# Fitting a minibinder to a carrier domain

Our target is a carrier domain-containing protein from Pseudomonadota, possibly just one domain of it: MEIHEEVLSLLDEVLCLDGRALSFDADTPLLGSLTELDSMAVIAVIQEIETRFGIEVPDDEVDGSSFATVGTVVDFVRRLSHA

We start from this 94-residue minibinder: QRMAYEAPPELQRRARGFIERYRPQIEAFARRHGLSYEAVKGALEELVRRVERVAQLIERAIEAAEAGDERRTLQLLSRLLRYALIGIKLIAAL

Folding the sequences together gives this model.
């Protein structure tokens, strides 16, 4: 499964969106716009990312802009998966 | 129906005991990041209470500690502390 598709799947599952995330695209705003994604939910998403992609997310890689859109999350995961 | 997760009171109690048991390690972590023990403890307790996957993680750490597997306990504690730090940083950025 492509990283983009995997990210949509984990967002849908972790945030309990009932399939809504599967229609998201790279420009879909997240943190600050999607009510289900608060600071606690970001932690749950990070933990799921680490589990699914087998990566460790350093604390200094995460800020508010990292979760601005689906695209920024995918880019973040892609960078850490290839590091 | 999807309800907001809240960790059982028994698990929350066990988590507080675990955090107190590993206070020296948590204090060292807090100092390295310019934080107080209380700030890191509070963030971790909140994550355990509200985030099911974090509650599951600390439960595994507690089980490892009870089994005497200190290496695994400290590895799991390190992950928990990183999540607490990320949570603190996200709140501070707002």
């Amino acid at each position: 499964m492509e990283i983009h598709e995997e990210v949509l799947s984990l967002l849908d599952e972790v945030l309990c969106l009932d399939g809504r995330a599967l229609s998201f695209d790279a420009d879909t705003p997240l943190l600050g716009s999607l009510t289900e994604l608060d600071s606690m939910a970001v932690i749950a998403v990070i933990q799921e990312i680490e589990t699914r992609f087998g990566i460790e997310v350093p604390d200094d890689e995460v800020d508010g802009s990292s979760f601005a859109t689906v695209g920024t999350v995918v880019d973040f995961v892609r960078r850490l998966s290839h590091a | 129906q999807r309800m907001a997760y809240e960790a059982p009171p028994e698990l929350q109690r066990r988590a507080r005991g675990f955090i107190e048991r590993y206070r020296p390690q948590i204090e060292a972590f807090a100092r390295r990041h310019g934080l107080s023990y209380e700030a890191v403890k509070g963030a971790l307790e909140e994550l355990v209470r509200r985030v099911e996957r974090v509650a599951q993680l600390i439960e595994r750490a507690i089980e490892a500690a009870e089994a005497g597997d200190e290496r695994r306990t400290l590895q799991l504690l390190s992950r928990l502390l990183r999540y607490a730090l990320i949570g603190i940083k996200l709140i501070a950025a707002l």

The target site has a hydrophobic middle around Met40, Val42, Ile43 and Val62, bordered by acids including Asp38, Glu48, Glu50 and Asp59. The binder meets it mainly with helices 2, 3 and 4. Every structure and every effect on binding here is computed rather than measured.

Each trial modifies the current lead, initially the starting design. Mutated residues are always the binder's, and the partners they touch are the target's.

## Helix 4 and its neighbours

Trial 1 puts arginine in place of Leu57, threonine in place of Ile86 and glutamine in place of Lys89. Leu57 grazes Gln47, Ile86 rests against Ile43, Ile46, Asp59 and Val62, and Lys89 salt-bridges Asp59. As modeled, the combination appears to impair binding. No reliable pose emerges, though losing hydrophobic surface and a charge pair could explain it.

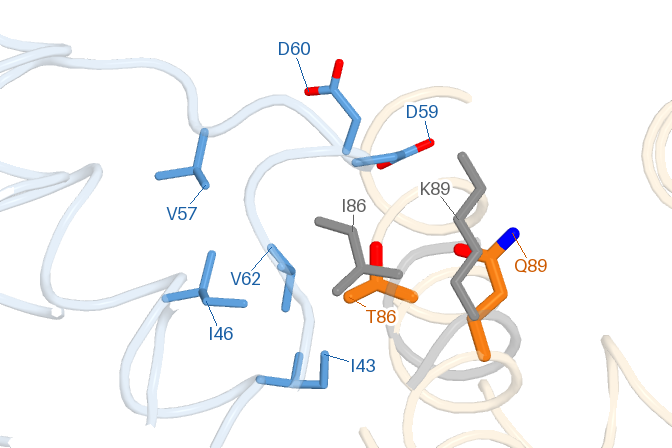
Threonine in place of Ile86 and glutamine in place of Lys89 near target Ile43 and Asp59, with old side chains gray, new ones orange and target residues blue. These views use one predicted model apiece and draw its polar contacts as dashes; the text goes by what most predictions agree on, which may be fewer bonds.

Trial 2 tries lysine in place of Arg2, leucine in place of Glu46 and tyrosine in place of Arg82. Arg2 touches Cys16, Glu46 touches Met40, and Arg82 bridges Glu50 and Glu56. Per the model, these probably lower affinity sharply. The pose is uncertain, but tyrosine cannot supply those salt bridges.

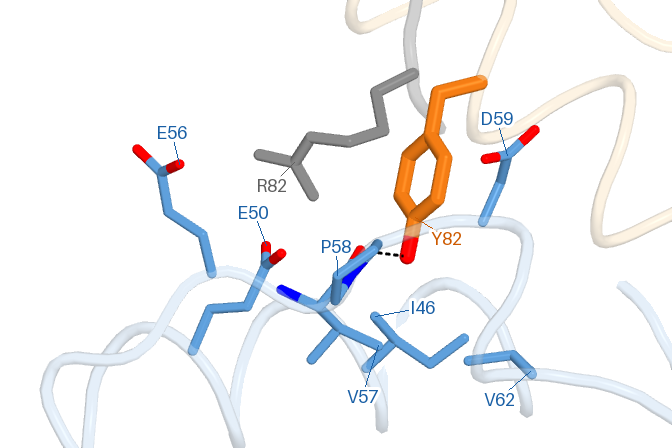
Tyrosine in place of Arg82, near target Glu50 and Glu56.

Trial 3 has aspartate in place of Arg50, which pairs with Asp38, and lysine in place of Tyr83, which lies across Ile43, Gln47 and Glu50. Together they greatly decrease predicted affinity. Without a dependable pose, we can only suspect repulsion from Asp38 and lost aromatic packing.

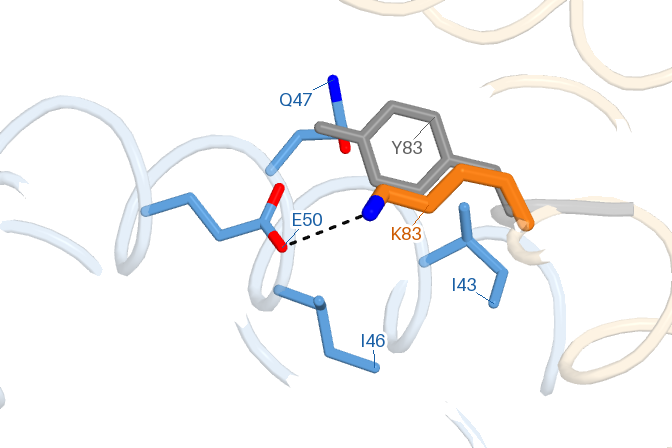
Lysine in place of Tyr83, near target Ile43, Gln47 and Glu50.

Trial 4 uses asparagine in place of Arg79, which brushes Gln47 and Glu50, and serine in place of Lys89, the partner of Asp59. When you put these in, predicted affinity falls steeply. Placement is unclear; removing positive charges beside an acidic surface may be the cost.

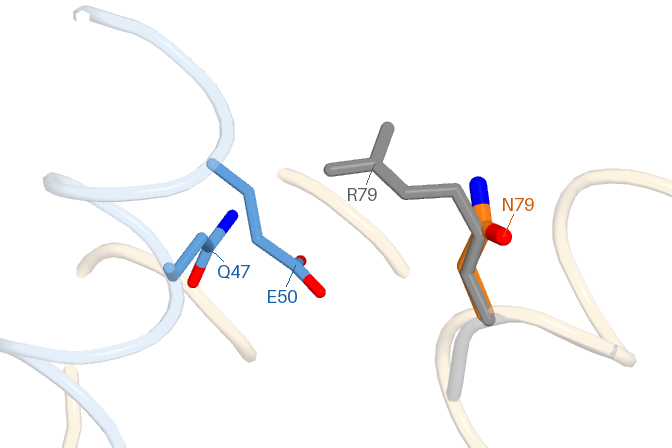
Asparagine in place of Arg79, overlaid on the earlier pose near target Gln47 and Glu50.

Trial 5 puts tryptophan in place of Arg2, beside Cys16, and phenylalanine in place of Arg53, which engages Gln47 and Glu48. Modeled binding appears essentially unaffected. Trp2 reaches Ala41 and the Glu36 backbone, while Phe53 covers Ile43, Ala44 and Gln47, perhaps offsetting the lost salt bridge.

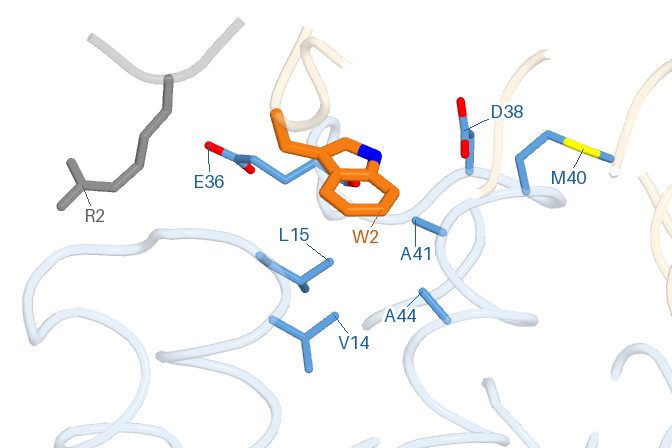
Tryptophan in place of Arg2 near target Glu36 and Ala41, with the old binder overlaid on the new pose.

Trial 6 is threonine in place of Leu85, which leans on Asp59. Per the model, affinity probably changes little. Threonine keeps that contact, suggesting leucine's bulk is dispensable. Binder Lys89 trades its salt bridge for hydrogen bonds to the target backbone.

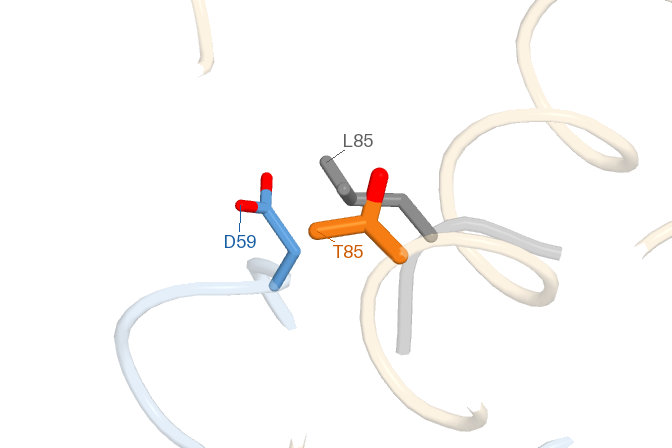
Threonine in place of Leu85, beside target Asp59.

Trial 7 combines tyrosine in place of Arg82, the partner of Glu50 and Glu56, with lysine in place of Ile86, amid Ile43, Ile46 and Val62. The pair strongly decreases predicted affinity and leaves no trustworthy pose. Burying a charge among hydrophobic side chains plausibly compounds the lost bridges.

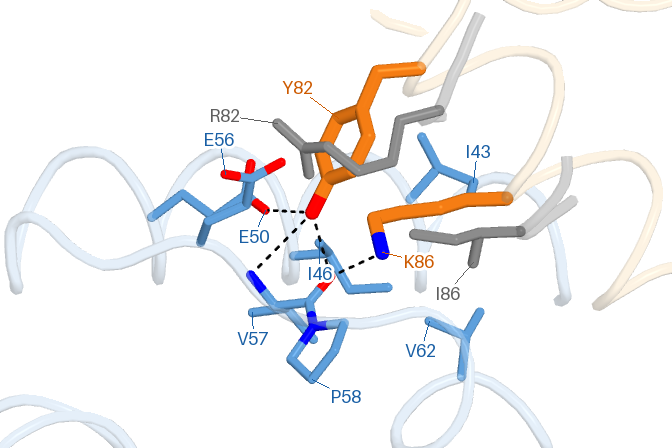
Lysine in place of Ile86 and tyrosine in place of Arg82, near target Ile46, Glu50 and Val62.

Trial 8 takes leucine in place of Arg50, asparagine in place of Tyr83 and tyrosine in place of Ile86. The arginine pairs with Asp38; the other two share Ile43. With these in, predicted affinity plunges. The geometry is unresolved, but charge pairing and hydrophobic fit may both suffer.

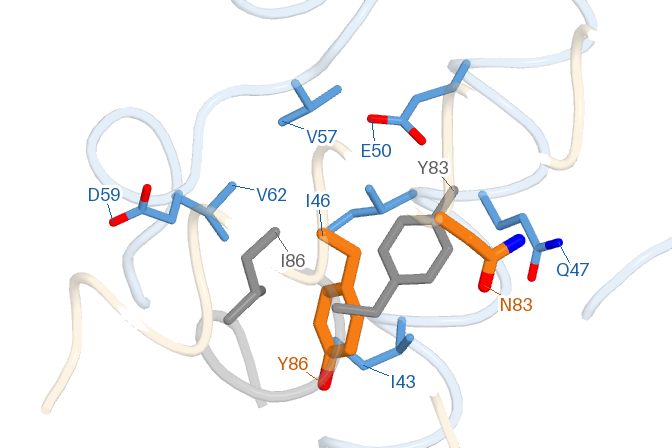
Tyrosine in place of Ile86 and asparagine in place of Tyr83, overlaid on the earlier pose near target Ile43 and Ile46.

## The binder's N-terminus and the hydrophobic middle

Trial 9 is glutamate in place of Arg2, which touches Cys16. In the model, this appears to impair binding. Glu2 finds no lasting partner, and an acid may be unwelcome near so acidic a target.

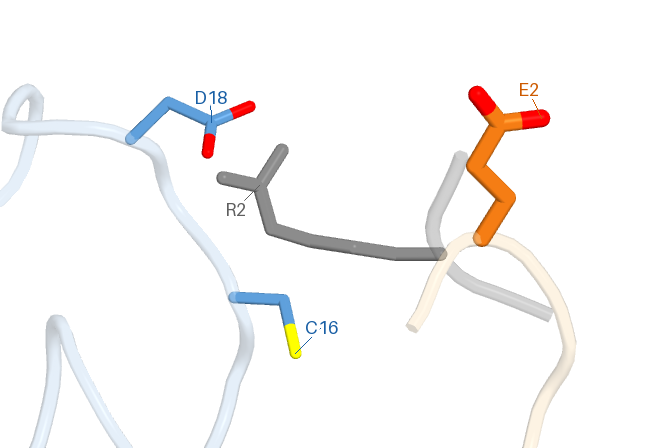
Glutamate in place of Arg2, near target Cys16 and Asp18.

Trial 10 is alanine in place of Gly87, which hardly reaches Ile43. Per the model, it probably boosts affinity, and this becomes the current lead. The methyl group meets Met40 and Ile43, likely filling a small gap; alanine also favors a helix more than glycine does.

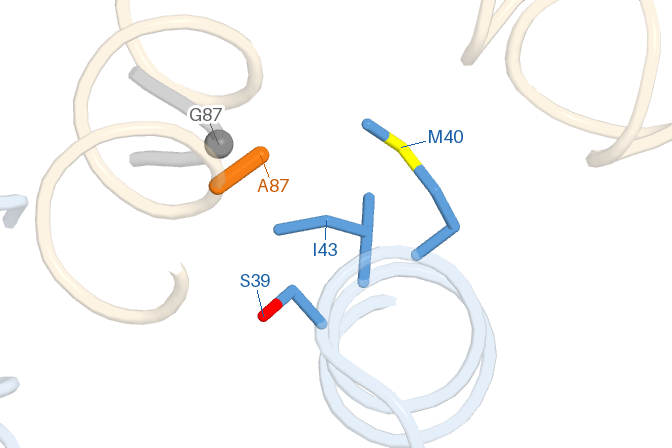
Alanine in place of Gly87, near target Met40 and Ile43.

Trial 11 is leucine in place of Ile91, which touches Ser39 and hydrogen-bonds to it through its own backbone. The mutation hardly alters predicted affinity. Leucine only skims Ser39, so that contact seems to matter little.

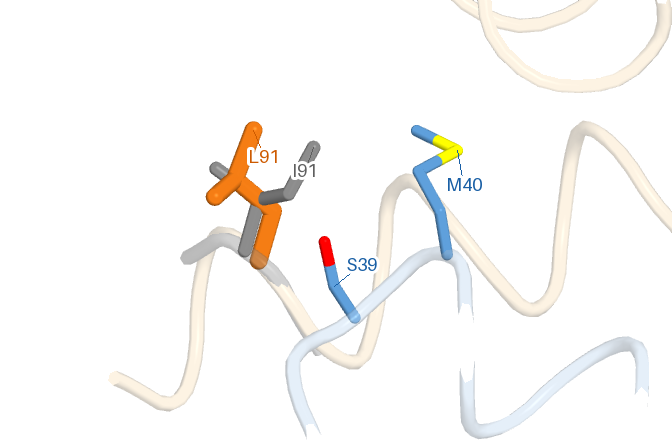
Leucine in place of Ile91, near target Ser39 and Met40.

Trial 12 brings arginine in place of Met3, lysine in place of Arg53 and isoleucine in place of Leu90. Met3 touches Ala41, Arg53 engages Gln47, Glu48 and Thr51, and Leu90 meets Ser39 and Val42. When you put these in, predicted affinity holds. Lys53 keeps its partners, Ile90 adds Leu31 and Asp63, and Arg3 disengages, so gains and losses may cancel.

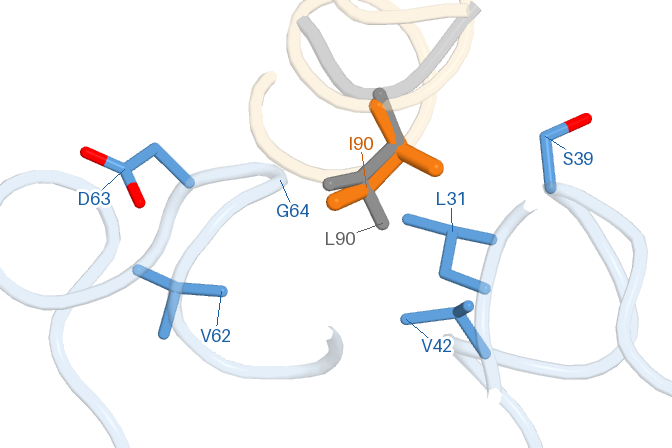
Isoleucine in place of Leu90, near target Leu31, Val42 and Asp63.

Trial 13 pairs serine in place of Arg2, now contacting Thr35 and Glu36, with isoleucine in place of Leu90, against Ser39 and Val42. Modeled binding appears greatly enhanced, and both mutations join the current lead. Ile90 again adds Leu31 and Asp63. Ser2 touches little, but binder Gln1 gains hydrogen bonds to Ala44 and Gln47. Serine may let the terminus settle, although neither mutation is tested alone.

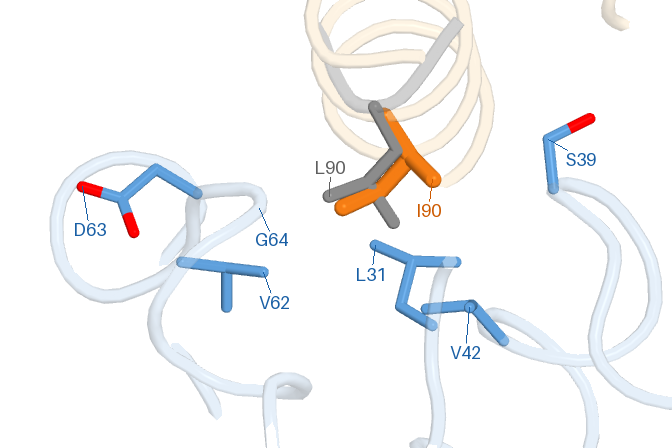
Isoleucine in place of Leu90, among target Leu31, Ser39 and Val42.

Trial 14 puts arginine in place of Gln1, which hydrogen-bonds with Ala44, Gln47 and Glu48, and alanine in place of Arg53, which holds Gln47, Glu48 and Thr51. Per the model, affinity probably drops. Arg1 merely brushes the region around Cys16, and Ala53 keeps only Gln47, suggesting the cost is a thinner polar network.

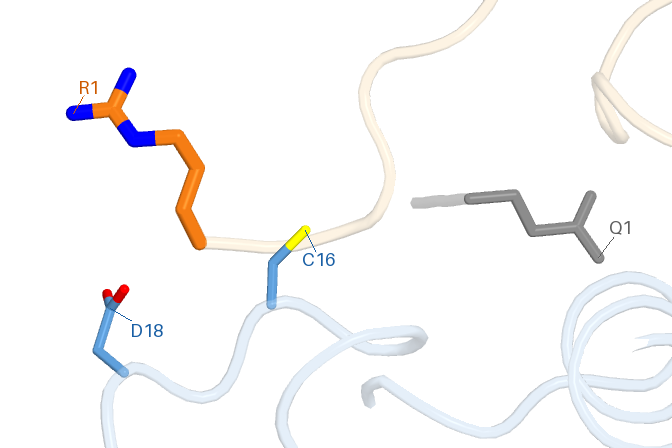
Arginine in place of Gln1 near target Cys16 and Asp18, with the old binder overlaid on the new pose.

Trial 15 has proline in place of that same hydrogen-bonding Gln1, and glutamate in place of Tyr83, which spans Ile43, Gln47 and Glu50. These decrease predicted affinity substantially. Both newcomers make only glancing contact, and binder Arg82 loses its bridge to Glu50. Lost packing and repulsion between acids could both contribute.

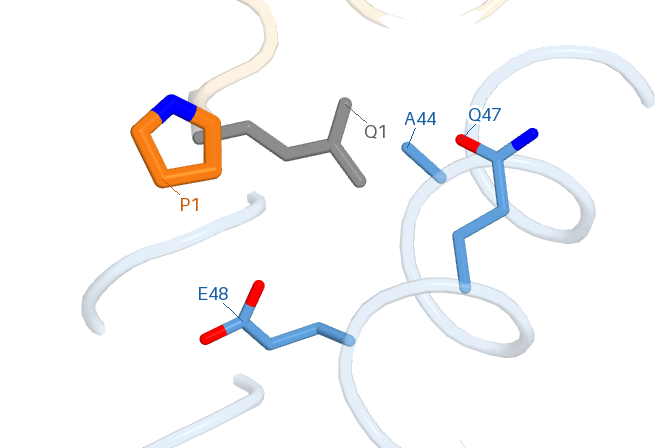
Proline in place of Gln1, near target Ala44, Gln47 and Glu48.

Trial 16 tries glycine in place of Gln1, methionine in place of Leu47 and leucine in place of Ile90. Gln1 has its hydrogen bonds, Leu47 sits on Met40 and Ile43, and Ile90 meets Leu31, Ser39, Val42 and Asp63. With these in, predicted affinity falls a long way. Met47 keeps its partners, but Gly1 lets go and Leu90 touches only Val42 and Val62, making those two the likelier causes.

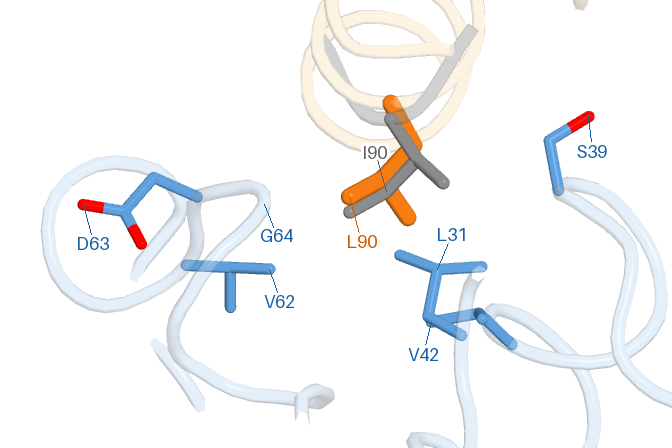
Leucine in place of Ile90, near target Leu31, Val42 and Val62.

## The target's acidic rim and Met40 patch

Trial 17 uses asparagine in place of Ala4, lysine in place of Arg82 and arginine in place of Leu85. Ala4 grazes Cys16, Arg82 bridges Glu50 and Glu56, and Leu85 rests on Asp59. As modeled, the set appears to enhance binding, and all three enter the current lead. Asn4 settles against Cys16, Lys82 keeps the Glu50 bridge, and Arg85 bridges Asp59 and Asp60. That new charge pairing is a plausible reason, though it is not isolated.

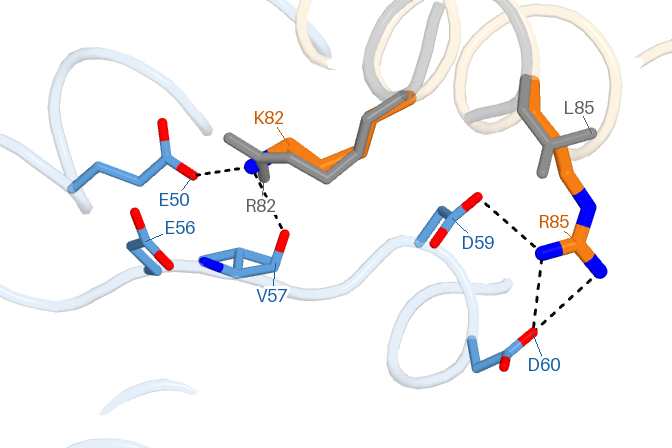
Lysine in place of Arg82 and arginine in place of Leu85, near target Glu50, Asp59 and Asp60.

Trial 18 puts threonine in place of Arg53, leucine in place of Ala87 and glutamate in place of Lys89. Arg53 engages Gln47, Glu48 and Thr51, Ala87 touches Ile43, and Lys89 bonds to the backbone of Asp59 and Val62. Per the model, affinity probably drops severely. Thr53 retains only Gln47, Glu89 disengages, and binder Gln1 loses its hydrogen bonds. Leu87 adds Ser39 and Met40, but crowding or an acid facing acids may outweigh that.

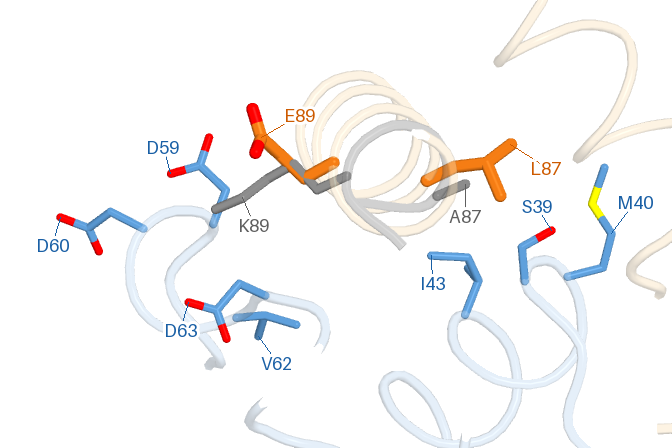
Leucine in place of Ala87 and glutamate in place of Lys89, near target Met40, Ile43 and Asp59.

Trial 19 is phenylalanine in place of Leu47, which sits on Met40 and Ile43. The mutation decreases predicted affinity. The ring keeps both partners, while binder Gln1 loses its hydrogen bond to Glu48; the contacts offer no clear explanation.

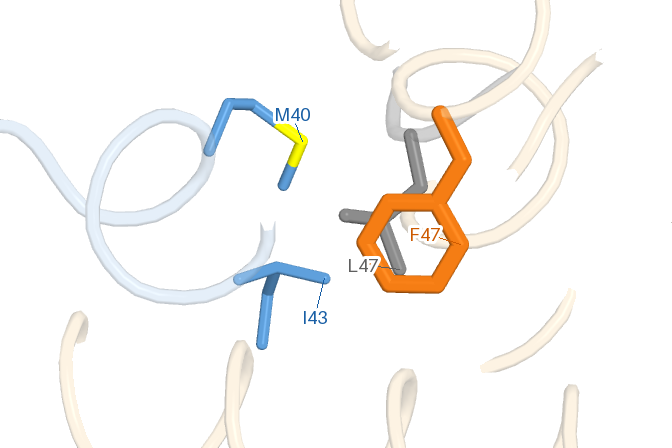
Phenylalanine in place of Leu47, beside target Met40 and Ile43.

## The whole interface

The best design comes from trial 17 and carries Ser2, Asn4, Lys82, Arg85, Ala87 and Ile90. Its interface is confidently modeled, and it is predicted to bind far better than the start: QSMNYEAPPELQRRARGFIERYRPQIEAFARRHGLSYEAVKGALEELVRRVERVAQLIERAIEAAEAGDERRTLQLLSRLLKYARIAIKIIAAL

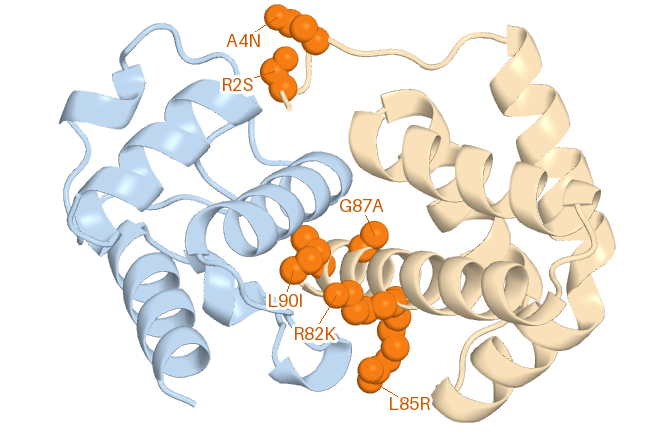
The final complex, target pale blue and binder pale orange, with side chains that differ from the start as orange spheres.

So what does this target want? Over its hydrophobic middle, the predictions favor closely fitted binder side chains: Leu47, Tyr83, Ile86, Ile90 and a small Ala87, the only gain shown by a lone mutation. Around that, they favor positive charge, with binder Arg50, Arg53, Lys82 and Arg85 pairing with target acids and Lys89 reaching the target backbone. At the binder's N-terminus, they favor a hydrogen-bonding Gln1 beside a small, polar Ser2.

They disfavor glutamate at binder position 2 and phenylalanine at 47. Judging from combined mutations only, they also disfavor acids at 50, 83 or 89, and polar, charged or oversized replacements for Ile86.